The target was an OB-fold nucleic acid binding domain-containing protein from Flavobacteriaceae.

Target sequence: MEAKPEVYLNAETLISHFKNKDENFLEAEKIVSIEGTIKEINSLNNRMTILLEGGVDESACVICDMQTDQTKGLKKFKPKDTIRLKGVFKGFLKDAIFLNCVISQRKINE

Starting nanobody, numbered sequentially: QVQLQESGGGLVQPGGSLRLSCAASGTFLNTPLMGWYRQAPGKERELVASIFNFGRTRYAESVEGRFTISRDNVKNTLYLQMNSLKPEDTAMYYCRDWETDSWGQGTQVTVSS

In silico complex, binder last:
């Protein structure tokens, strides 16, 4: 993922807009820089998925499926850390879904 | 490349149950997200259930509590268990792999007296 993001968002703001039925807030296939607090990191079959906290609605998350070349950079992150990711928005069903994600900005919180 | 084929649709009475299957074929399936969609005549296709590879599931409000999505990784098969079926569940049901943007051909579910 090398393109500049079209939109810069906080995970909680994004979830809030979709919960308020603002369906036109963000179109599918947009490249977005999304920042948030890590709730959970999942690793299965060499695929890593980051769940970002969605704010007051603890059940809703921003879910980011990471490109496979991001595994090494992700080893230094843990739940409760802040992270900025860049990815392609794919849609919303109680969670906001991003695919093809990479860690954004070379100097990420350590 | 994933190829998807749905099955298990049919005619059922209100309150009945059906189990839909979506067989995935091609190279090893390691997709992060799959889902079931449905489209009734004259309406837009809607997402009714999704499942992540790590097991998280989500449901549209209209089916929550009645439908269960699951996956058998050994058989590379996605399921939708549909209980307490209502006439408004009548639709063509499709499975989708979100990573490859692949769709199956659909299977018809008709709920009628």
């Amino acid at each position: 993922m090398e393109a500049k993001p079209e939109v810069y968002l906080n995970a909680e703001t994004l979830i809030s807009h979709f919960k308020n039925k603002d369906e036109n807030f963000l179109e599918a296939e947009k490249i977005v820089s999304i920042e948030g607090t890590i709730k959970e990191i999942n690793s299965l079959n060499n695929r890593m998925t980051i769940l970002l906290e969605g704010g007051v609605d603890e059940s809703a998350c921003v879910i980011c499926d990471m490109q496979t070349d991001q595994t090494k950079g992700l080893k230094k992150f843990k739940p409760k850390d802040t992270i900025r990711l860049k990815g392609v928005f794919k849609g919303f069903l109680k969670d906001a879904i991003f695919l093809n994600c990479v860690i954004s900005q070379r100097k990420i919180n350590e | 490349q994933v190829q998807l084929q749905e099955s298990g649709g049919g005619l059922v009475q209100p309150g009945g149950s059906l189990r839909l299957s979506c067989a995935a074929s091609g190279t090893f399936l390691n997709t992060p997200l799959m889902g079931w969609y449905r489209q009734a005549p004259g309406k837009e296709r809607e997402l009714v259930a999704s499942i992540f590879n790590f097991g998280r599931t989500r449901y549209a409000e209209s089916v929550e509590g009645r439908f269960t999505i699951s996956r058998d990784n050994v058989k590379n098969t996605l399921y939708l268990q549909m209980n307490s079926l209502k006439p408004e569940d009548t639709a063509m049901y499709y499975c989708r792999d979100w990573e490859t943007d692949s769709w199956g051909q659909g299977t018809q579910v008709t709920v009628s007296s």

All structures were computer models, and all effects on binding were predicted from them rather than measured.

The first step combined F52→Y in the binder's CDR2 with E99→W in CDR3. F52 had rested against target I63 and I97, and E99 had formed a salt bridge with target R47. What followed for predicted binding was impairment. Y52 gained a hydrogen bond to target D95 but left I97, while W99 traded the salt bridge for packing on target R47 and L99. Either loss could have been responsible, and the starting design remained the template.

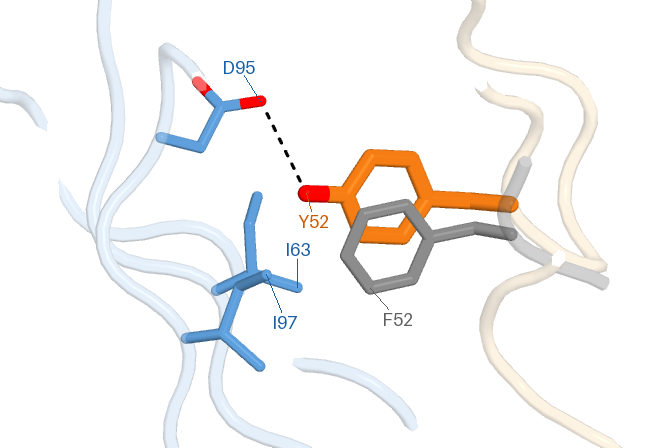
F52→Y near target I63, D95 and I97, with the old side chain gray, the new one orange and target residues blue. Here and below, any dashes link polar atoms that lie close in one sampled model; some don't hold up in repeat predictions, and the text doesn't count them.

CDR2 residue S50, which only grazed target L93, underwent S50→D. Under this replacement, modelled affinity moved downward. D50 found no stable partner, and binder R56 and R58 lost their hydrogen bonds to the target S59 backbone. The added charge may have drawn these arginines out of position.

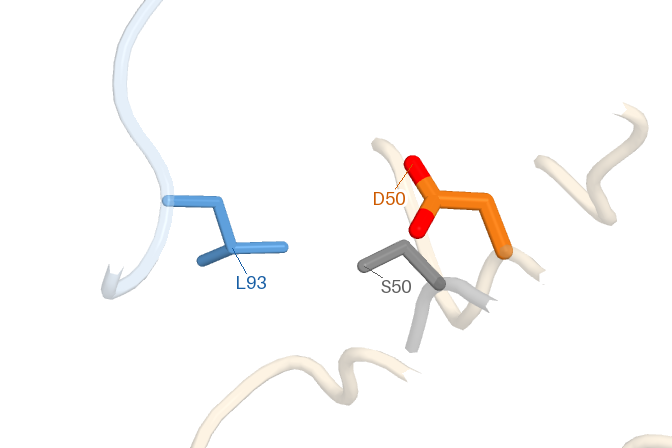
S50→D beside target L93.

The next step joined P32→T in CDR1 with R56→V and R58→P in CDR2. P32 had contacted target R47 and D65; both arginines had bonded to target S59 and D95, and R58 also lay along L93 and K94. The computed consequence was greatly weakened binding. No reliable complex emerged. Losing both arginines was a plausible cause, although the replacements were not separated.

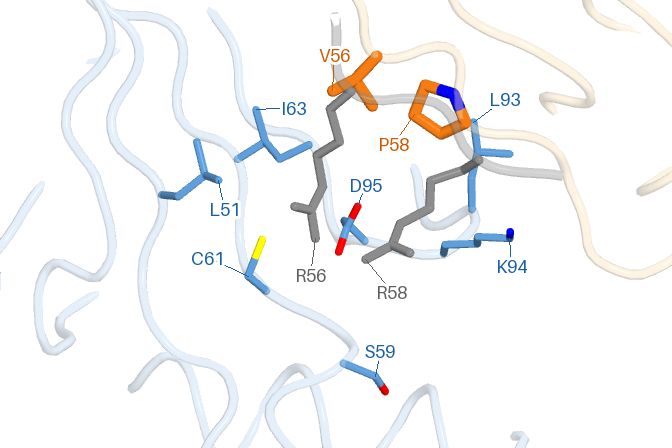
R58→P and R56→V near target S59, L93, K94 and D95.

F54→V altered a CDR2 ring that had covered target N42, T49 and L51. Judged against the template, it conferred diminished predicted binding. V54 reached only target L44, which binder N53 ceased to touch. Valine was probably too short to span this patch of strand surface.

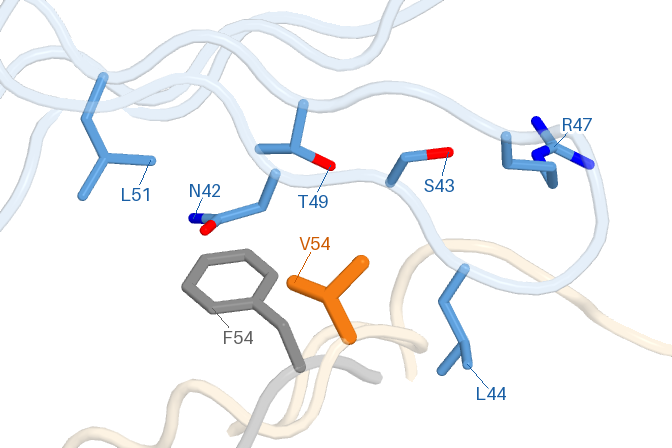
F54→V among target N42, L44, T49 and L51.

P32→Y was paired with R56→W, replacing the proline against target R47 and D65 and an arginine bonded to S59 and D95. Computationally, this binder compared very unfavorably with the template. Y32 kept the proline's partners and added target L99, but W56 met only L51, and binder R58 also let go of S59. Disruption of the arginines' polar network seemed the likelier explanation.

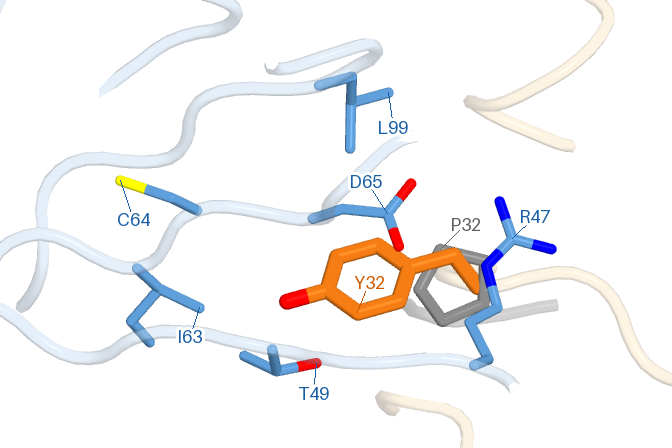
P32→Y near target R47, D65 and L99.

In CDR1, L33→F replaced a leucine lying on target I97. Scoring placed its predicted binding about level with the template, which was retained. F33 occupied the same spot, suggesting that extra hydrophobic bulk alone offered little.

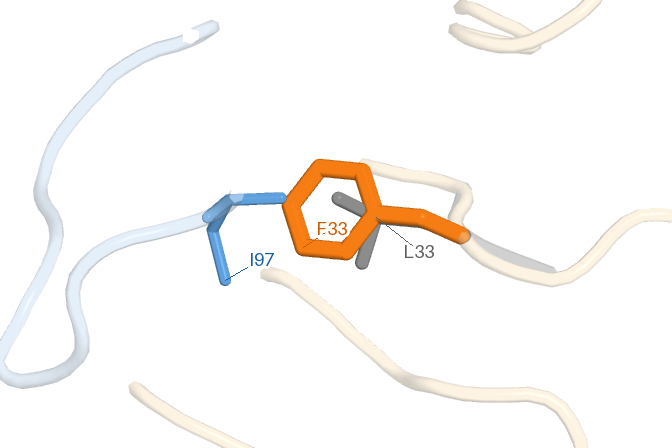
L33→F against target I97.

Another step combined F52→K, R56→K and E99→W, at positions that had engaged target I63 and I97, S59 and D95, and R47, respectively. What followed for predicted binding was severe impairment. The binder could not be placed with confidence. A charge facing two isoleucines, lysine's more limited hydrogen bonding and the missing R47 salt bridge may each have contributed.

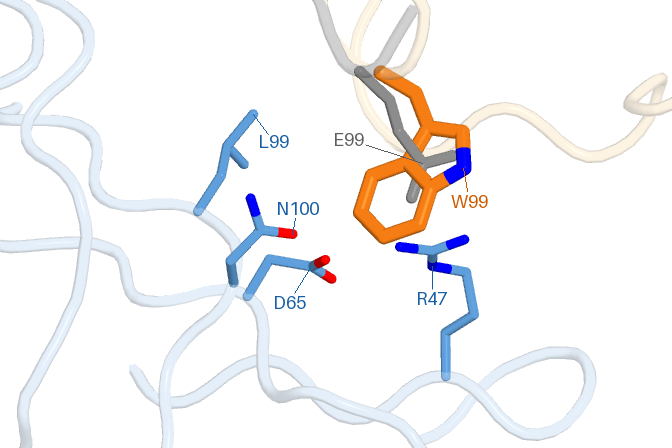
E99→W near target R47, D65 and L99, with the variant superimposed on the earlier design's pose.

W98→F changed a CDR3 residue that had leaned on target K90 and I97. Under this replacement, modelled affinity moved upward, and the variant became the template. F98 only brushed target K90 and L99, but binder R96 gained a salt bridge with target E29, while binder Y59 lost a backbone hydrogen bond to K94. The smaller ring may have let CDR3 settle more favorably.

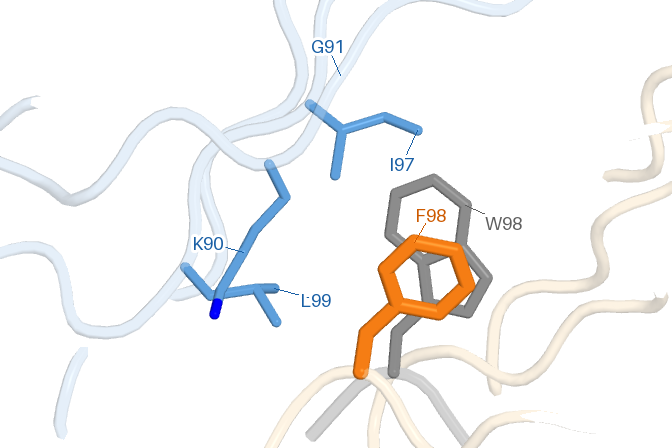
W98→F near target K90, I97 and L99.

That phenylalanine, in light contact with target K90 and L99, then underwent F98→L. The computed consequence was greatly weakened binding. L98 made a backbone hydrogen bond to K90, and the contacts did not explain so large a decline. Since tryptophan and phenylalanine both outperformed leucine, an aromatic ring may have been needed to shape the loop.

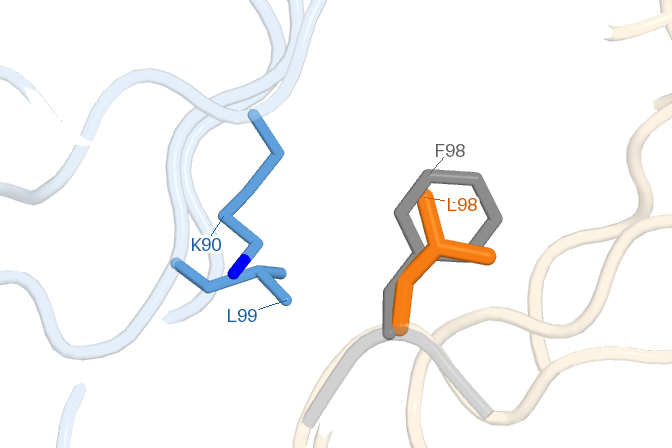
F98→L near target K90 and L99.

D101→N replaced a CDR3 aspartate close to the like-charged target E29. Judged against the template, it conferred essentially no change in predicted binding and was not kept. N101 and the backbone of binder F98 both hydrogen-bonded to target K90, but these bonds and the removal of charge repulsion brought no evident benefit.

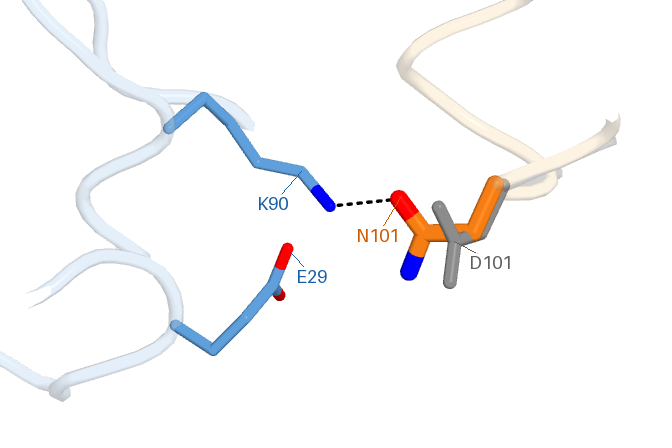
D101→N near target E29 and K90.

S50→K, R56→L and R58→F were made together. S50 had skimmed target L93, and the arginines had held S59 and D95, with additional packing on I63, L93 and K94. Computationally, this binder fared far worse than the template. No dependable binding mode was found. As with the earlier double arginine replacement, nonpolar side chains could not have supplied the salt bridges, though K50 may also have interfered.

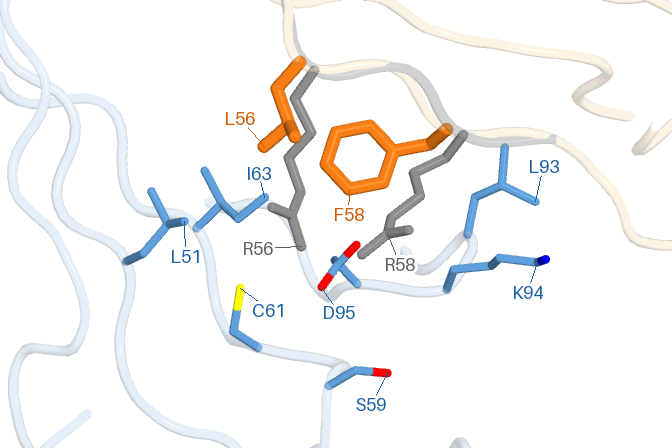
R58→F and R56→L near target S59, I63, L93, K94 and D95.

The following step combined N30→D and L33→Y in CDR1 with N53→H in CDR2. N30 had touched target R47 and the N45 backbone, L33 had touched I97, and N53 had touched L44. Scoring placed predicted binding above the template, and all three were carried forward. D30 made a backbone hydrogen bond to target R47, Y33 stayed on I97, and H53 lay against R47 while hydrogen-bonding to T49. Binder F98 also gained a backbone bond to target K90. An acid and a polar ring plausibly suited the surroundings of R47, but no single replacement could be credited.

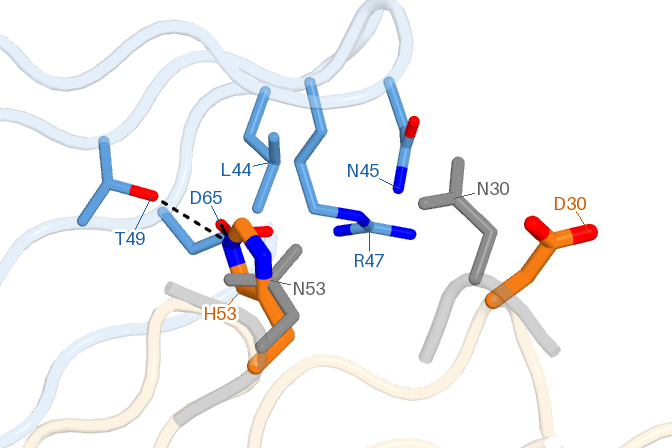
N53→H and N30→D near target L44, N45, R47 and T49.

F52→L was then paired with D101→N. F52 had sat on target I63 and I97, whereas D101 had no lasting partner in this template. What followed for predicted binding was enhancement, and the pair entered the template. L52 preserved both hydrophobic contacts, N101 bonded to target K90, and binder H53 gained hydrogen bonds to N45, although binder E64 lost its salt bridge with K94. The earlier neutrality of D101→N hinted that the smaller leucine helped CDR2 seat, but the background had since changed.

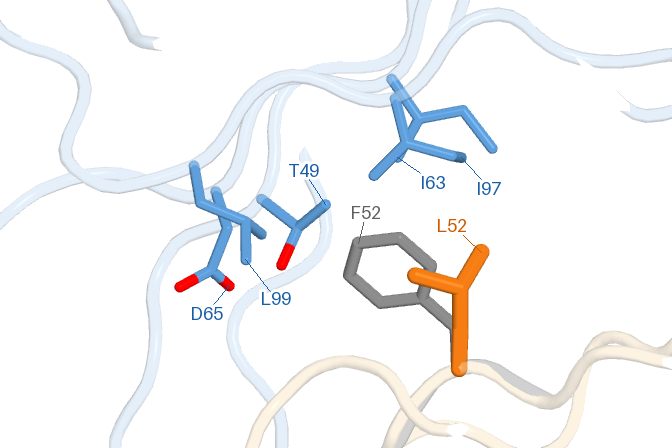
F52→L near target T49, I63 and I97.

Y33→F removed the hydroxyl from a ring resting on target I97 and L99. Under this replacement, modelled affinity moved downward. F33 kept both contacts and added target K90, yet binder H53 lost its bonds to N45. The hydroxyl had no identified bond to the target, so it may have helped indirectly, by positioning CDR2.

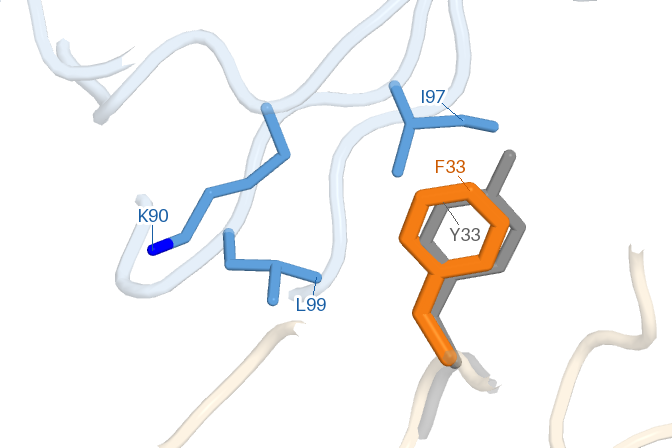
Y33→F near target K90, I97 and L99.

E99→Y replaced the glutamate paired with target R47. The computed consequence was roughly preserved binding, and the template stood. Y99 lay against target L99, and binder H53 lost a hydrogen bond to N45. The new packing may have offset the salt bridge, which appeared dispensable in this background.

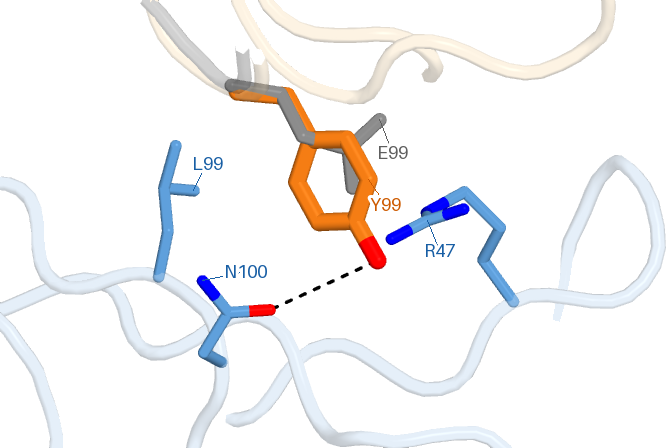
E99→Y near target R47, L99 and N100.

S50→R was combined with N101→K, replacing the serine at the edge of target L93 and the asparagine bonded to K90. Judged against the template, the pair conferred sharply diminished predicted binding. R50 reached target D95 and I97, but binder L52 lost I97, H53 lost N45, and K101 had no consistent partner. Crowding by R50 or repulsion between K101 and target K90 could have outweighed the new salt bridge.

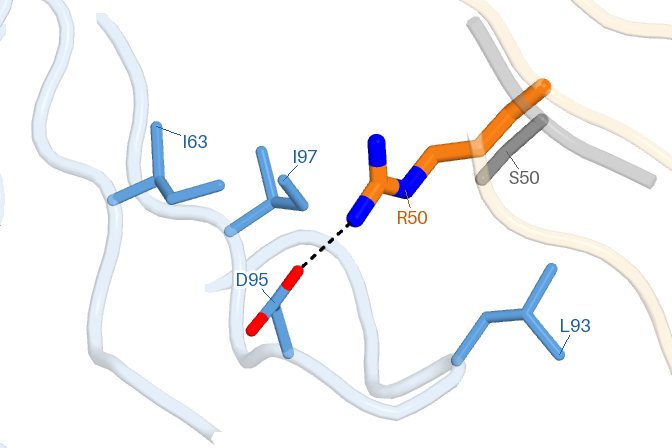
S50→R near target I63, L93, D95 and I97.

The best design carried N30→D, L33→Y, F52→L, N53→H, W98→F and D101→N. It was predicted to bind far better than the start, with a confidently modelled interface.

Final sequence: QVQLQESGGGLVQPGGSLRLSCAASGTFLDTPYMGWYRQAPGKERELVASILHFGRTRYAESVEGRFTISRDNVKNTLYLQMNSLKPEDTAMYYCRDFETNSWGQGTQVTVSS

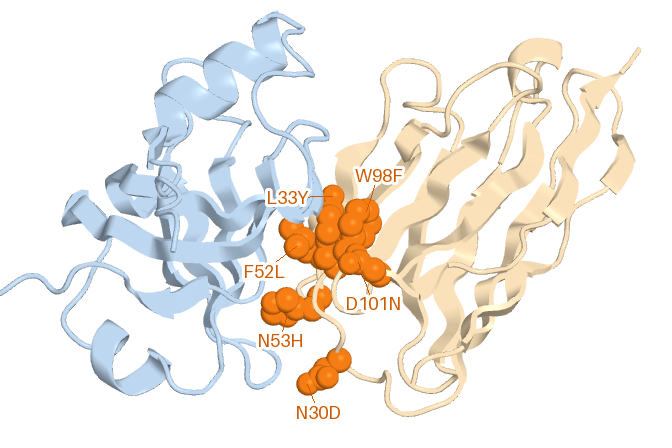
The final complex, with the target pale blue, the binder pale orange and side chains differing from the start as orange spheres.

Overall, the predictions favored a hydrophobic center with polar edges. At the center, the preferred binder residues were leucine at 52 on target I63 and I97, tyrosine at 33 on I97 and L99, and phenylalanine at 54 over N42, L44 and T49. Binder R56 and R58 held target S59 and D95, and every variant lacking either fared far worse, though always alongside other replacements. On the opposite side, binder D30, P32, H53 and E99 surrounded target R47, with both acids forming salt bridges and position 99 also tolerating tyrosine. In CDR3, the favored arrangement had F98 and N101 hydrogen-bonded to target K90 and R96 paired with E29. The predictions argued against replacing the CDR2 arginines, putting a charge at position 50, removing the Y33 hydroxyl, or exchanging the rings at 54 and 98 for smaller aliphatic side chains.